Antibody Fv designs against a Cytophagales RNA-binding protein

The target was an RNA-binding protein from Cytophagales, possibly a single domain of it: MLKSFNIEQKFNETNLINSWERVMGLAIAKRTTKIYIKDKKLYVHLSSAPLRHELNMSKNKILVLLAKEFGQPIVNEVILL

The starting Fv, with its heavy chain (HC) and light chain (LC) each numbered sequentially: VH: QVQLVQSGAEVKKPGASVKVSCKASGYLFSVSEVHWVRQAPGQRPEWMGWIDILYNETKYSQKFQDRVNLTRDTSASTVFMELINLRFEDTAIYYCIRDANGDPWGQGTLVTVSS VL: EIVLTQSPLSLPVTLGQPASISCRSSQDLLDSNGNTLFNWFQQRPGQSPRRLIYKASLRDSGVPDRFSGSGSGTDFTLRISRVEAEDIGVYYCMQYYDLPTTFGQGTRLEIK

The two are predicted to dock like this:
């Protein structure tokens, strides 16, 4: 099967990274070192503590913006690391 | 949807200054960058500078650094570009842009410098 | 600063025919993460520029699939497989590898 678990997961992560940049902008994307979805939670690793602090105060807005980008809720929580 | 809405067209005399506003919506303005470019008639866009909203940090093109000032009002989701000591060659459409990669652009603000 | 050189500067085409626009950068635009920091923009008459292609080859949301970008390093190409009347305008390449960001001279696409 051409869409194995590993290929499908990698493809989804690529879409997620590009969507993250489009939704949040380049300033945040260039400070994002890792991003993935697990158990309907978005995990975002950031290289900037001030940015992480600011985004923690905006988690609900991030969820709304992501839902609009994908046309549906894809995660129910954002974990900033 | 991400949107940048700029203030209206301006007509100025040489030596005056202009202040163009750019109001953002549809994204997290407080942790973003805003870039400014201008496009003179028949010319390619020319970068003027940027402002990082979170840190209130600016960087200007060497050409404009003595005449341009970028400020922000985070609570109003608005950036301001002020250009002083206007010259005839400053006649152009001025654009604000989310981020360096250019998505989206504001609708543009025509600034005409004439005597 | 990085110089982008577009060719041709004027491109008259027949409706339904392909079109190709080239852009050459004075330096490599590939970053350490494997991303090429190069975009194509369309500026229709009286409008602000609209991003068509980002990272050299990725179509932006809502851009018709007749538009494609290719190339790497220093040489880039925008192709339109079948030109339509709505494609009239000026096309710019742009790099954001270094500040200041810079643009090509523009290519004016017209239907002949």
């Amino acid at each position: 099967m051409l869409k194995s678990f590993n290929i499908e997961q990698k493809f989804n992560e690529t879409n997620l990274i590009n969507s993250w940049e489009r939704v949040m902008g380049l300033a945040i994307a260039k400070r994002t070192t890792k991003i993935y979805i697990k158990d309907k939670k978005l995990y975002v690793h950031l290289s900037s503590a001030p940015l992480r602090h600011e985004l923690n105060m905006s988690k609900n807005k991030i969820l709304v913006l992501l839902a609009k980008e994908f046309g549906q809720p894809i995660v129910n929580e954002v974990i900033l690391l | 949807q991400v949107q940048l809405v700029q203030s209206g067209a301006e007509v100025k005399k040489p030596g005056a200054s202009v202040k163009v506003s750019c109001k953002a919506s549809g994204y997290l303005f407080s942790v973003s960058e805003v870039h400014w470019v201008r496009q003179a008639p028949g010319q390619r866009p020319e970068w003027m500078g940027w402002i990082d909203i979170l840190y209130n940090e600016t960087k200007y093109s060497q050409k404009f650094q003595d005449r341009v000032n970028l400020t922000r009002d985070t609570s109003a989701s608005t950036v301001f570009m002020e250009l002083i000591n206007l010259r005839f060659e400053d006649t152009a459409i001025y654009y604000c842009i989310r981020d360096a990669n250019g998505d989206p652009w504001g609708q543009g603000t025509l600034v005409t410098v004439s005597s | 600063e990085i110089v982008l050189t577009q060719s041709p500067l004027s491109l008259p085409v027949t409706l339904g025919q392909p079109a190709s626009i080239s852009c050459r950068s004075s330096q490599d635009l590939l970053d350490s993460n494997g991303n090429t920091l190069f975009n194509w923009f369309q500026q229709r008459p009286g409008q602000s520029p609209r991003r068509l292609i980002y990272k050299a080859s990725l179509r932006d949301s809502g851009v018709p699939d007749r538009f494609s970008g290719s190339g790497s390093g220093t040489d880039f190409t925008l192709r339109i497989s079948r030109v339509e009347a709505e494609d009239i305008g000026v096309y710019y390449c742009m790099q954001y590898y270094d500040l200041p960001t810079t643009f090509g001279q523009g290519t004016r696409l017209e239907i002949k």

All structures and binding outcomes here were computed by a model, not measured.

The first mutant combined HC Tyr27Arg, HC Asp99Tyr and LC Leu58Ser. According to the structural model, it bound far more weakly than the starting design, which remained the incumbent. Originally, HC Tyr27 made a backbone hydrogen bond to target Lys61, HC Asp99 lay against target Gly25 and Leu26 and hydrogen-bonded to the latter's backbone, and LC Leu58 grazed target Asn18. The mutant could not be placed reliably, and no single change could be blamed.

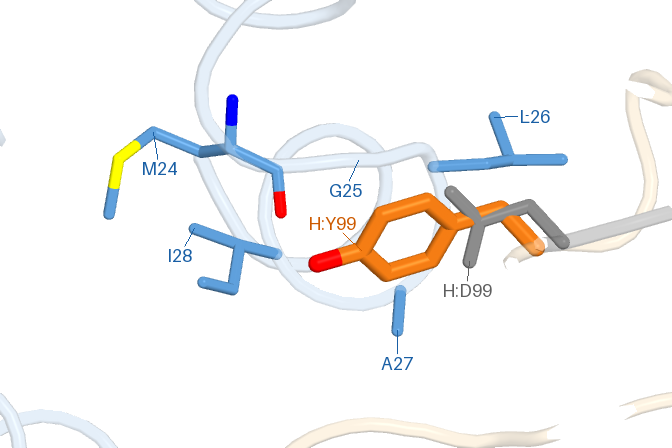
HC Asp99Tyr, laid onto the earlier design's pose, near target Met24 to Ile28, with the old side chain gray, the new one orange and target residues blue. The close-ups each come from a single predicted structure, whose polar contacts are dashed; the text goes by what most predictions agree on, which may be fewer bonds.

HC Ser30Leu, LC Tyr54Leu and LC Lys55Tyr together likely made a looser binder and were dropped. In CDR-H1, leucine traded a hydrogen bond to target Glu54 for packing. In CDR-L2, tyrosine reduced the salt bridge with target Glu21 to a hydrogen bond, while LC position 54 lost its faint touch on target Asn18 and Arg22. HC Asp52 and Tyr55 also lost their bonds to target Arg31 and Ser48. Poorer polar pairing was a plausible cause.

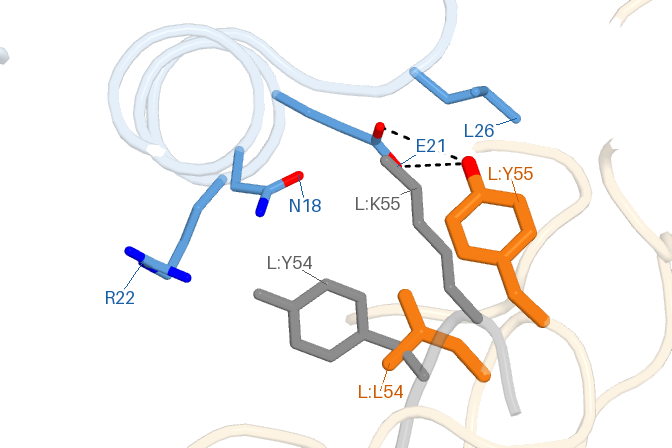
LC Lys55Tyr and Tyr54Leu with target Asn18, Glu21, Arg22 and Leu26.

With HC Asp99Tyr alone, predicted binding went down, and the incumbent stayed. The model again found no trustworthy arrangement. Since the CDR-H3 aspartate had sat close against the target's backbone at Gly25 and Leu26, an aromatic ring may have been too large for the space.

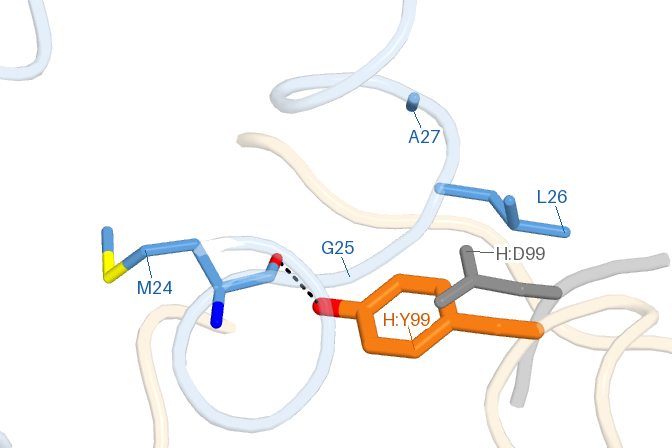
HC Asp99Tyr with target Met24, Gly25, Leu26 and Ala27.

Judged against the incumbent, HC Val31Ala conferred improved predicted binding, and this mutant took its place. The CDR-H1 valine had touched target Ile28, Leu51, Glu54 and Leu55, whereas alanine kept only Ile28. The lost contacts did not explain the gain, although the branched valine may have crowded these helical residues and a methyl group fitted more easily.

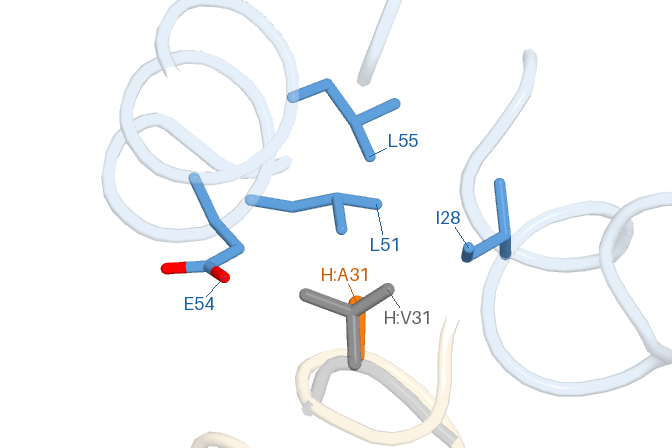
HC Val31Ala with target Ile28, Leu51, Glu54 and Leu55.

With LC Leu58Asn present, the binder's hold on the target was expected to stay about the same, and the change was not kept. The CDR-L2 leucine had only brushed target Asn18, and asparagine made no lasting contact, suggesting that this peripheral position contributed little.

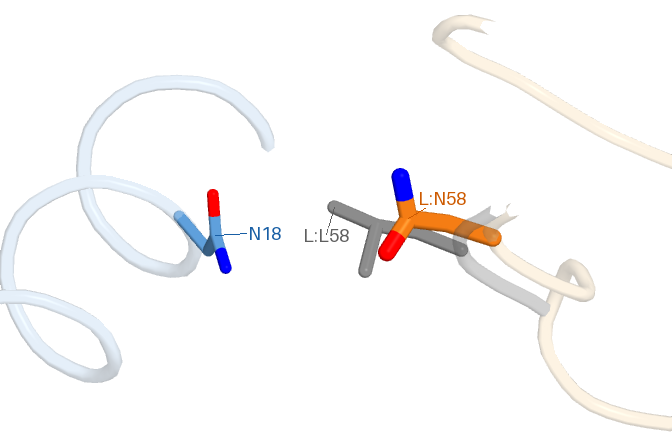
LC Leu58Asn with target Asn18.

When the binder underwent HC Leu54Phe, LC Tyr54Glu and LC Lys55Asp, its complex was predicted to form far less readily, and all were discarded. No dependable structure emerged. HC Leu54 in CDR-H2 had rested on target Pro50, Leu51 and Glu54, where phenylalanine might have been too bulky. The LC changes removed the lysine paired with target Glu21 and introduced acids nearby, which could have repelled it.

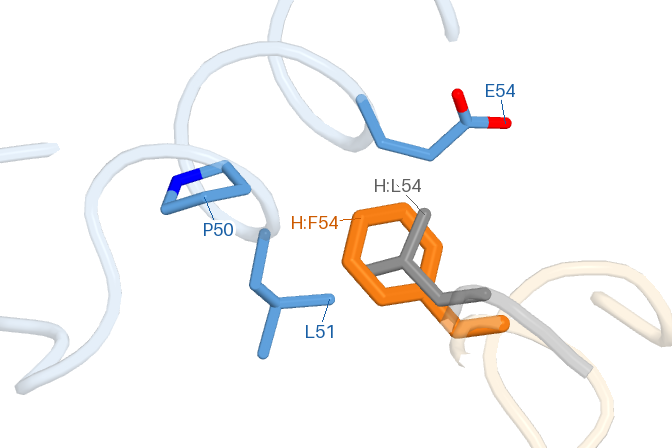
HC Leu54Phe with target Pro50, Leu51 and Glu54.

The next mutant carried HC Leu54Arg, HC Tyr55Glu and LC Tyr54Leu. According to the model, these sharply decreased binding, so the incumbent stood. Arginine replaced the leucine's packing with a positive charge close to target Arg31, probably a repulsive pairing. Glutamate retained neither the HC tyrosine's hydrogen bond to target Ser48 nor its contact with Pro50, and the LC leucine made no stable contact.

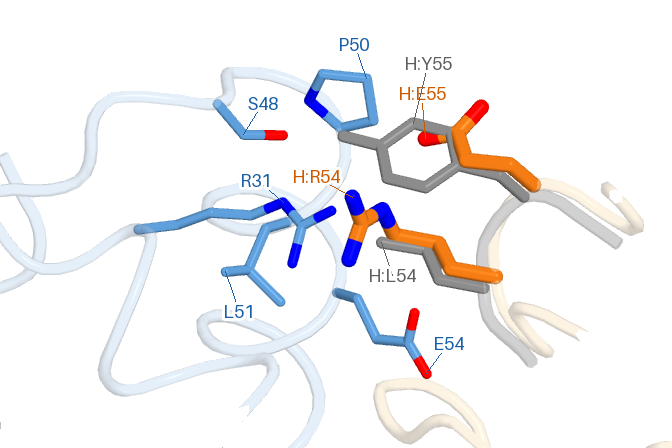
HC Leu54Arg and Tyr55Glu with target Arg31, Ser48, Pro50, Leu51 and Glu54.

HC Gly26Thr, Tyr55His and Ala100Leu likely made a much looser binder and were rejected. Histidine preserved the hydrogen bond to target Ser48 but leaned on Arg31 instead of Pro50. HC position 26 shifted its light touch from target Leu65 to Lys61, HC Leu100 pressed on target Leu26, which alanine had only skimmed, and HC Leu28 left target Ser58. These modest differences did not account for so large a drop.

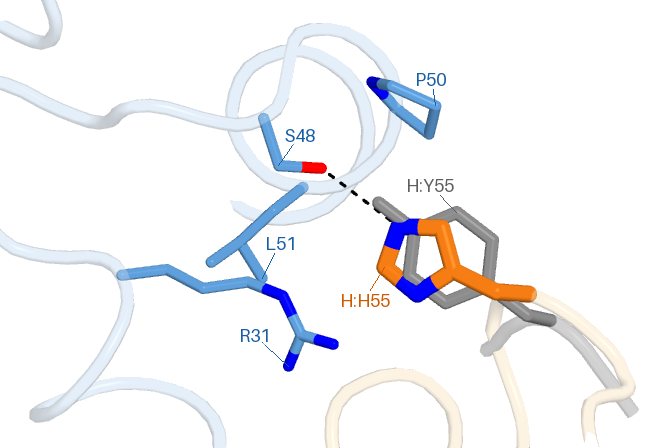
HC Tyr55His with target Arg31, Ser48, Pro50 and Leu51.

For HC Ser30Leu, HC Asp99Val and LC Leu58Thr together, predicted binding moved steeply downward, and none was retained. The model could not settle on a complex. The HC changes removed the side chains that had hydrogen-bonded to target Glu54 and the Leu26 backbone. Branched valine, like tyrosine earlier, may have fitted poorly at HC position 99, though it was not tested alone.

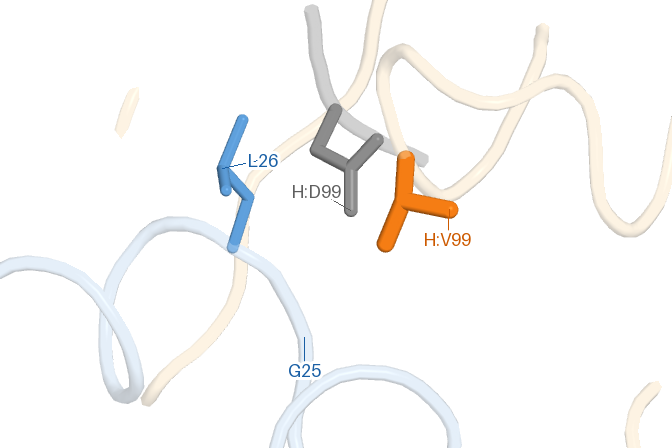
HC Asp99Val with target Gly25 and Leu26.

Against the incumbent, HC Glu33Gly, HC Asp103Lys and LC Tyr54Val conferred greatly diminished binding in the model and were set aside. The CDR-H1 glutamate had formed a salt bridge with target Lys30 and lain against Ala27; glycine kept only a trace of the Ala27 contact. Neither of the other new residues engaged the target. The missing salt bridge was the most evident suspect, although the added lysine could also have disturbed CDR-H3.

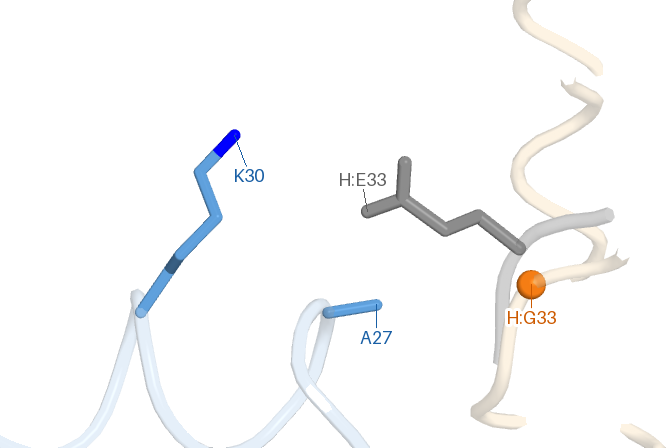
HC Glu33Gly with target Ala27 and Lys30.

With HC Asp52Thr, HC Asp103Leu and LC Leu58Phe in place, the binder's hold was predicted to loosen, and the incumbent remained. Neutral threonine could not replace the CDR-H2 aspartate's salt bridge to target Arg31, and the neighboring bridge from HC Glu33 to target Lys30 also disappeared. The new leucine and phenylalanine found no steady partners. This suggested that the target's basic patch favored acids opposite it.

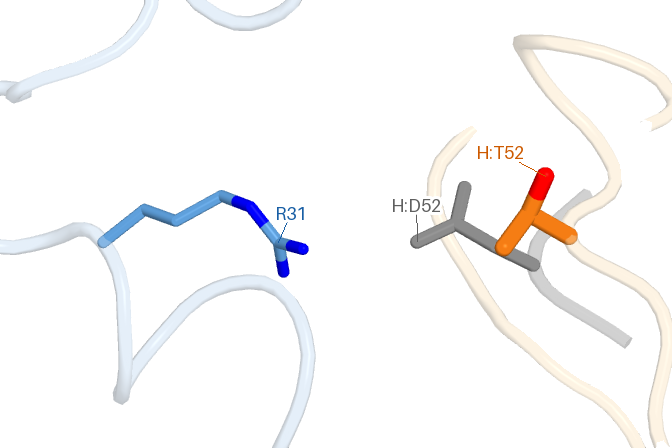
HC Asp52Thr with target Arg31.

Given HC Leu54Gly, HC Asp103Ser and LC Tyr54Arg, the complex was expected to form much less readily, and the mutant was dropped. Its position on the target was uncertain. Glycine removed the side chain that had covered target Pro50 and Leu51, and arginine put a positive charge where tyrosine had grazed target Arg22. Either could have hurt, as could the loss of HC Asp103, though it had no stable target contact.

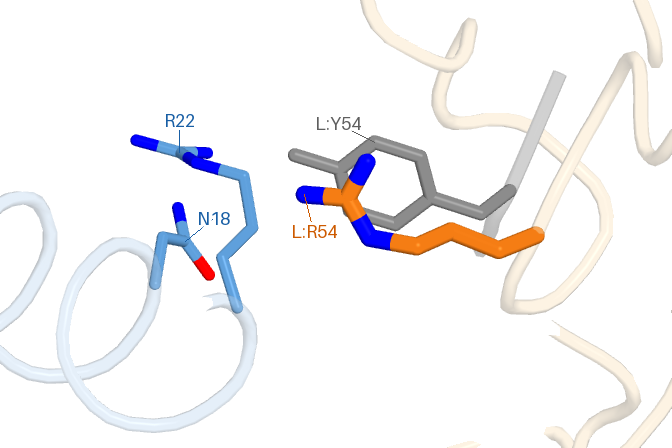
LC Tyr54Arg with target Asn18 and Arg22.

HC Leu28Ile, HC Ser30Arg and LC Tyr54Phe came next. According to the model, they increased binding, and this mutant became the incumbent. Arginine turned the hydrogen bond with target Glu54 into a salt bridge with added packing. Isoleucine kept target Met24 and Ser58 and exchanged Lys61 for the hydrophobic Leu55 and Ile62. Phenylalanine, in the LC framework, settled against target Arg22.

Elsewhere, HC Asp99 reached target Ala27, LC Leu58 packed against target Asn18, and LC Ser61 hydrogen-bonded to target Glu69. HC Leu54 lost target Glu54, and HC Arg98 lost its bond to the target Arg22 backbone. Better charge pairing and packing could both have helped, but the credit could not be divided.

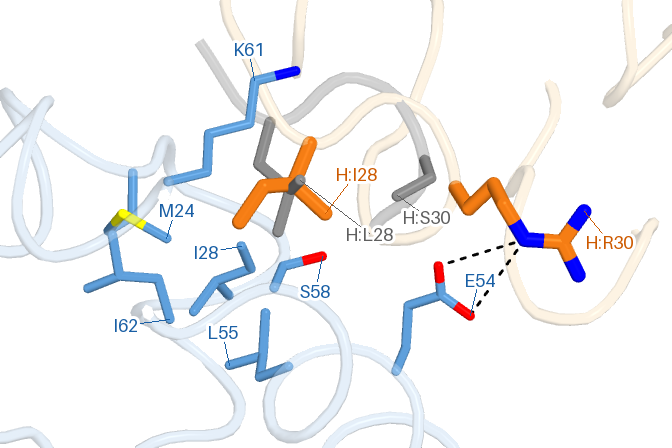
HC Leu28Ile and Ser30Arg with target Met24, Ile28, Glu54, Leu55, Ser58, Lys61 and Ile62.

HC Ile28Pro likely made the binder neither tighter nor looser and was not adopted. Proline still met target Met24, Leu55 and Ser58, though not Ile62. HC Arg98 gained a hydrogen bond to the target Val23 backbone, while HC Tyr55 slipped off target Pro50. The site appeared to accept nonpolar side chains of differing shape.

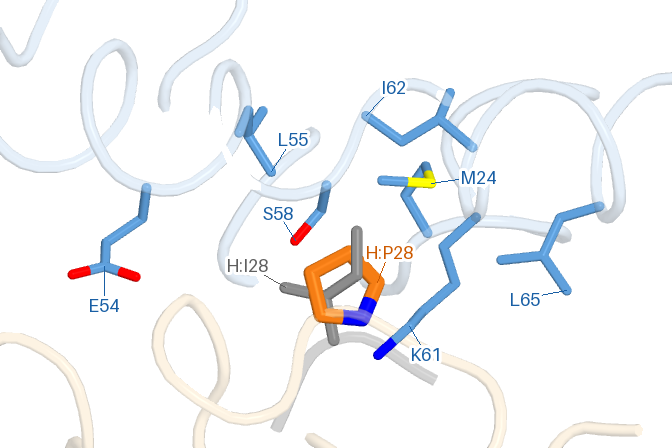
HC Ile28Pro with target Met24, Leu55, Ser58 and Ile62.

With HC Asp99Gly, LC Leu58Asn and LC Tyr97Leu, predicted binding moved upward, and all were carried into a new incumbent. Glycine gave up the aspartate's packing on target Gly25 to Ala27 and its hydrogen bonds to that backbone. However, the adjacent HC Arg98 now lay against target Gly25 and regained the Arg22 backbone. HC Ile28 moved from target Leu55 and Ser58 toward Leu65, and LC Phe54 left target Arg22.

LC Asn58 only brushed target Asn18, and LC position 97 had no steady contact before or after. Glycine may have let CDR-H3 settle more comfortably, consistent with the poor showing of tyrosine and valine there, but its effect was not isolated.

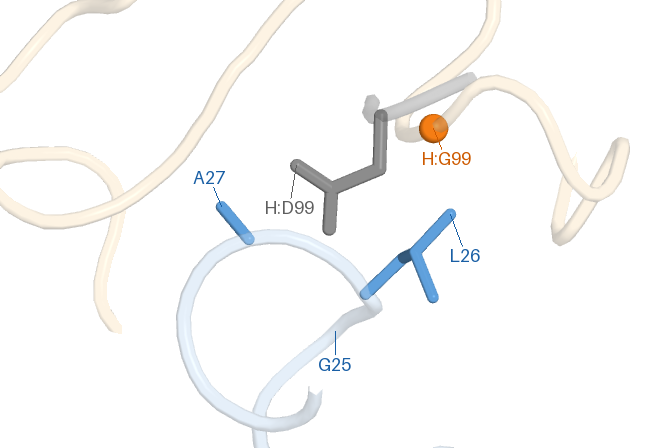
HC Asp99Gly with target Gly25, Leu26 and Ala27.

Compared with the incumbent, HC Val34Met, LC Phe54Tyr and LC Ala56Val conferred essentially no change in predicted binding and were not kept. Tyrosine lay against target Asn18 as phenylalanine had and added a hydrogen bond to it, while the other positions stayed out of contact. A bond to an exposed amide may have gained little over bonding to water.

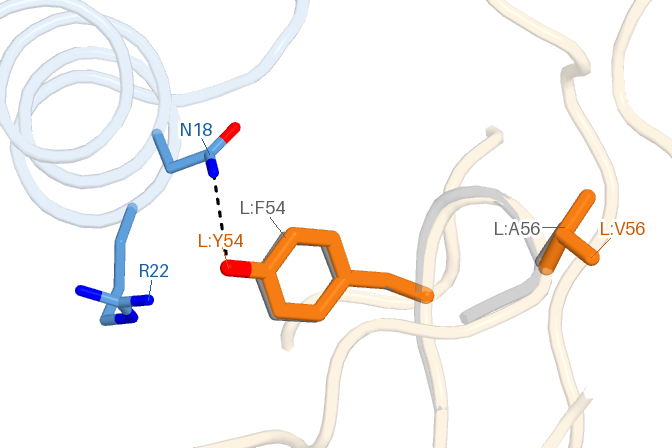
LC Phe54Tyr and Ala56Val with target Asn18 and Arg22.

Once HC Arg30Ser, HC Asp103Asn and LC Phe54Tyr were present, the binder's hold was expected to loosen, so the incumbent stayed. Serine still touched and hydrogen-bonded to target Glu54 but could not form a salt bridge. HC position 103 lost a faint contact with target Glu21, and the LC ring remained on target Asn18. Because Phe54Tyr had been tolerated in the preceding mutant, the lost HC charges were the likelier cause, especially the arginine.

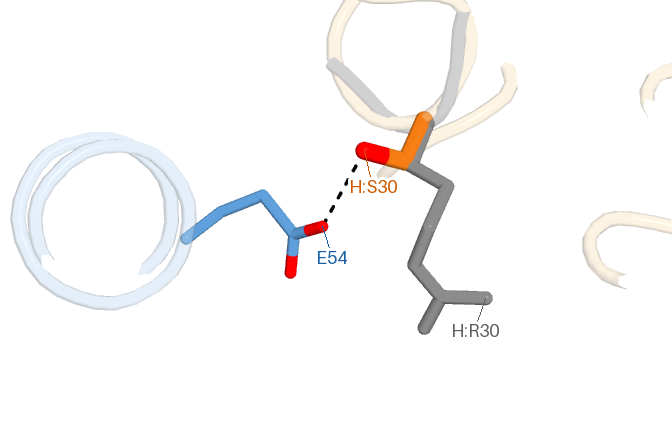
HC Arg30Ser with target Glu54.

The best design carried HC Leu28Ile, Ser30Arg, Val31Ala and Asp99Gly with LC Tyr54Phe, Leu58Asn and Tyr97Leu. It had a confidently modelled interface and was predicted to bind far better than the start: VH: QVQLVQSGAEVKKPGASVKVSCKASGYIFRASEVHWVRQAPGQRPEWMGWIDILYNETKYSQKFQDRVNLTRDTSASTVFMELINLRFEDTAIYYCIRGANGDPWGQGTLVTVSS VL: EIVLTQSPLSLPVTLGQPASISCRSSQDLLDSNGNTLFNWFQQRPGQSPRRLIFKASNRDSGVPDRFSGSGSGTDFTLRISRVEAEDIGVYYCMQYLDLPTTFGQGTRLEIK

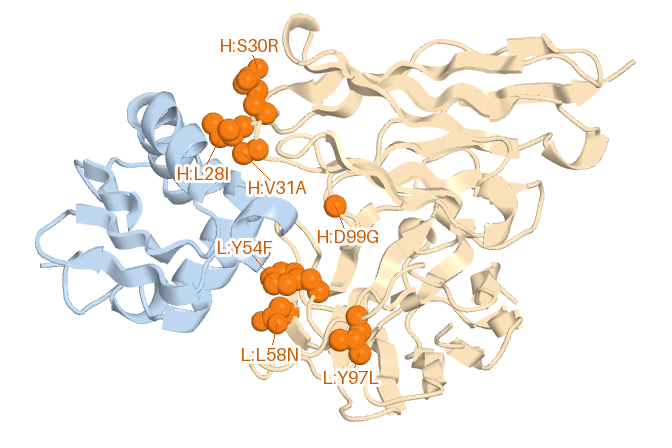
The whole final complex, with the target pale blue, the binder pale orange and side chains differing from the start as orange spheres.

Overall, the predictions favored complementary charges: acids at HC 33 and 52 for target Lys30 and Arg31, arginine at HC 30 for target Glu54, and lysine at LC 55 for target Glu21. LC Asp60 also paired with target Arg22 in the final model. Between these, they favored a compact nonpolar residue at HC 28 against target Met24, leucine at HC 54 over target Pro50 and Leu51, tyrosine at HC 55 for target Ser48 and Pro50, and an aromatic ring at LC 54 beside target Asn18. HC Tyr27, Arg98 and Asn101 and LC Tyr96 completed the interface, though their individual worth was untested.

Small residues were favored at HC 31, facing target Ile28, and at HC 99, near the target's Gly25 loop. Only the alanine at HC 31 was shown to help on its own. The predictions argued against bulk at HC 99, removing salt-bridge partners, and placing like charges near target Arg31, Arg22 or Glu21, although most of that evidence came from combined changes.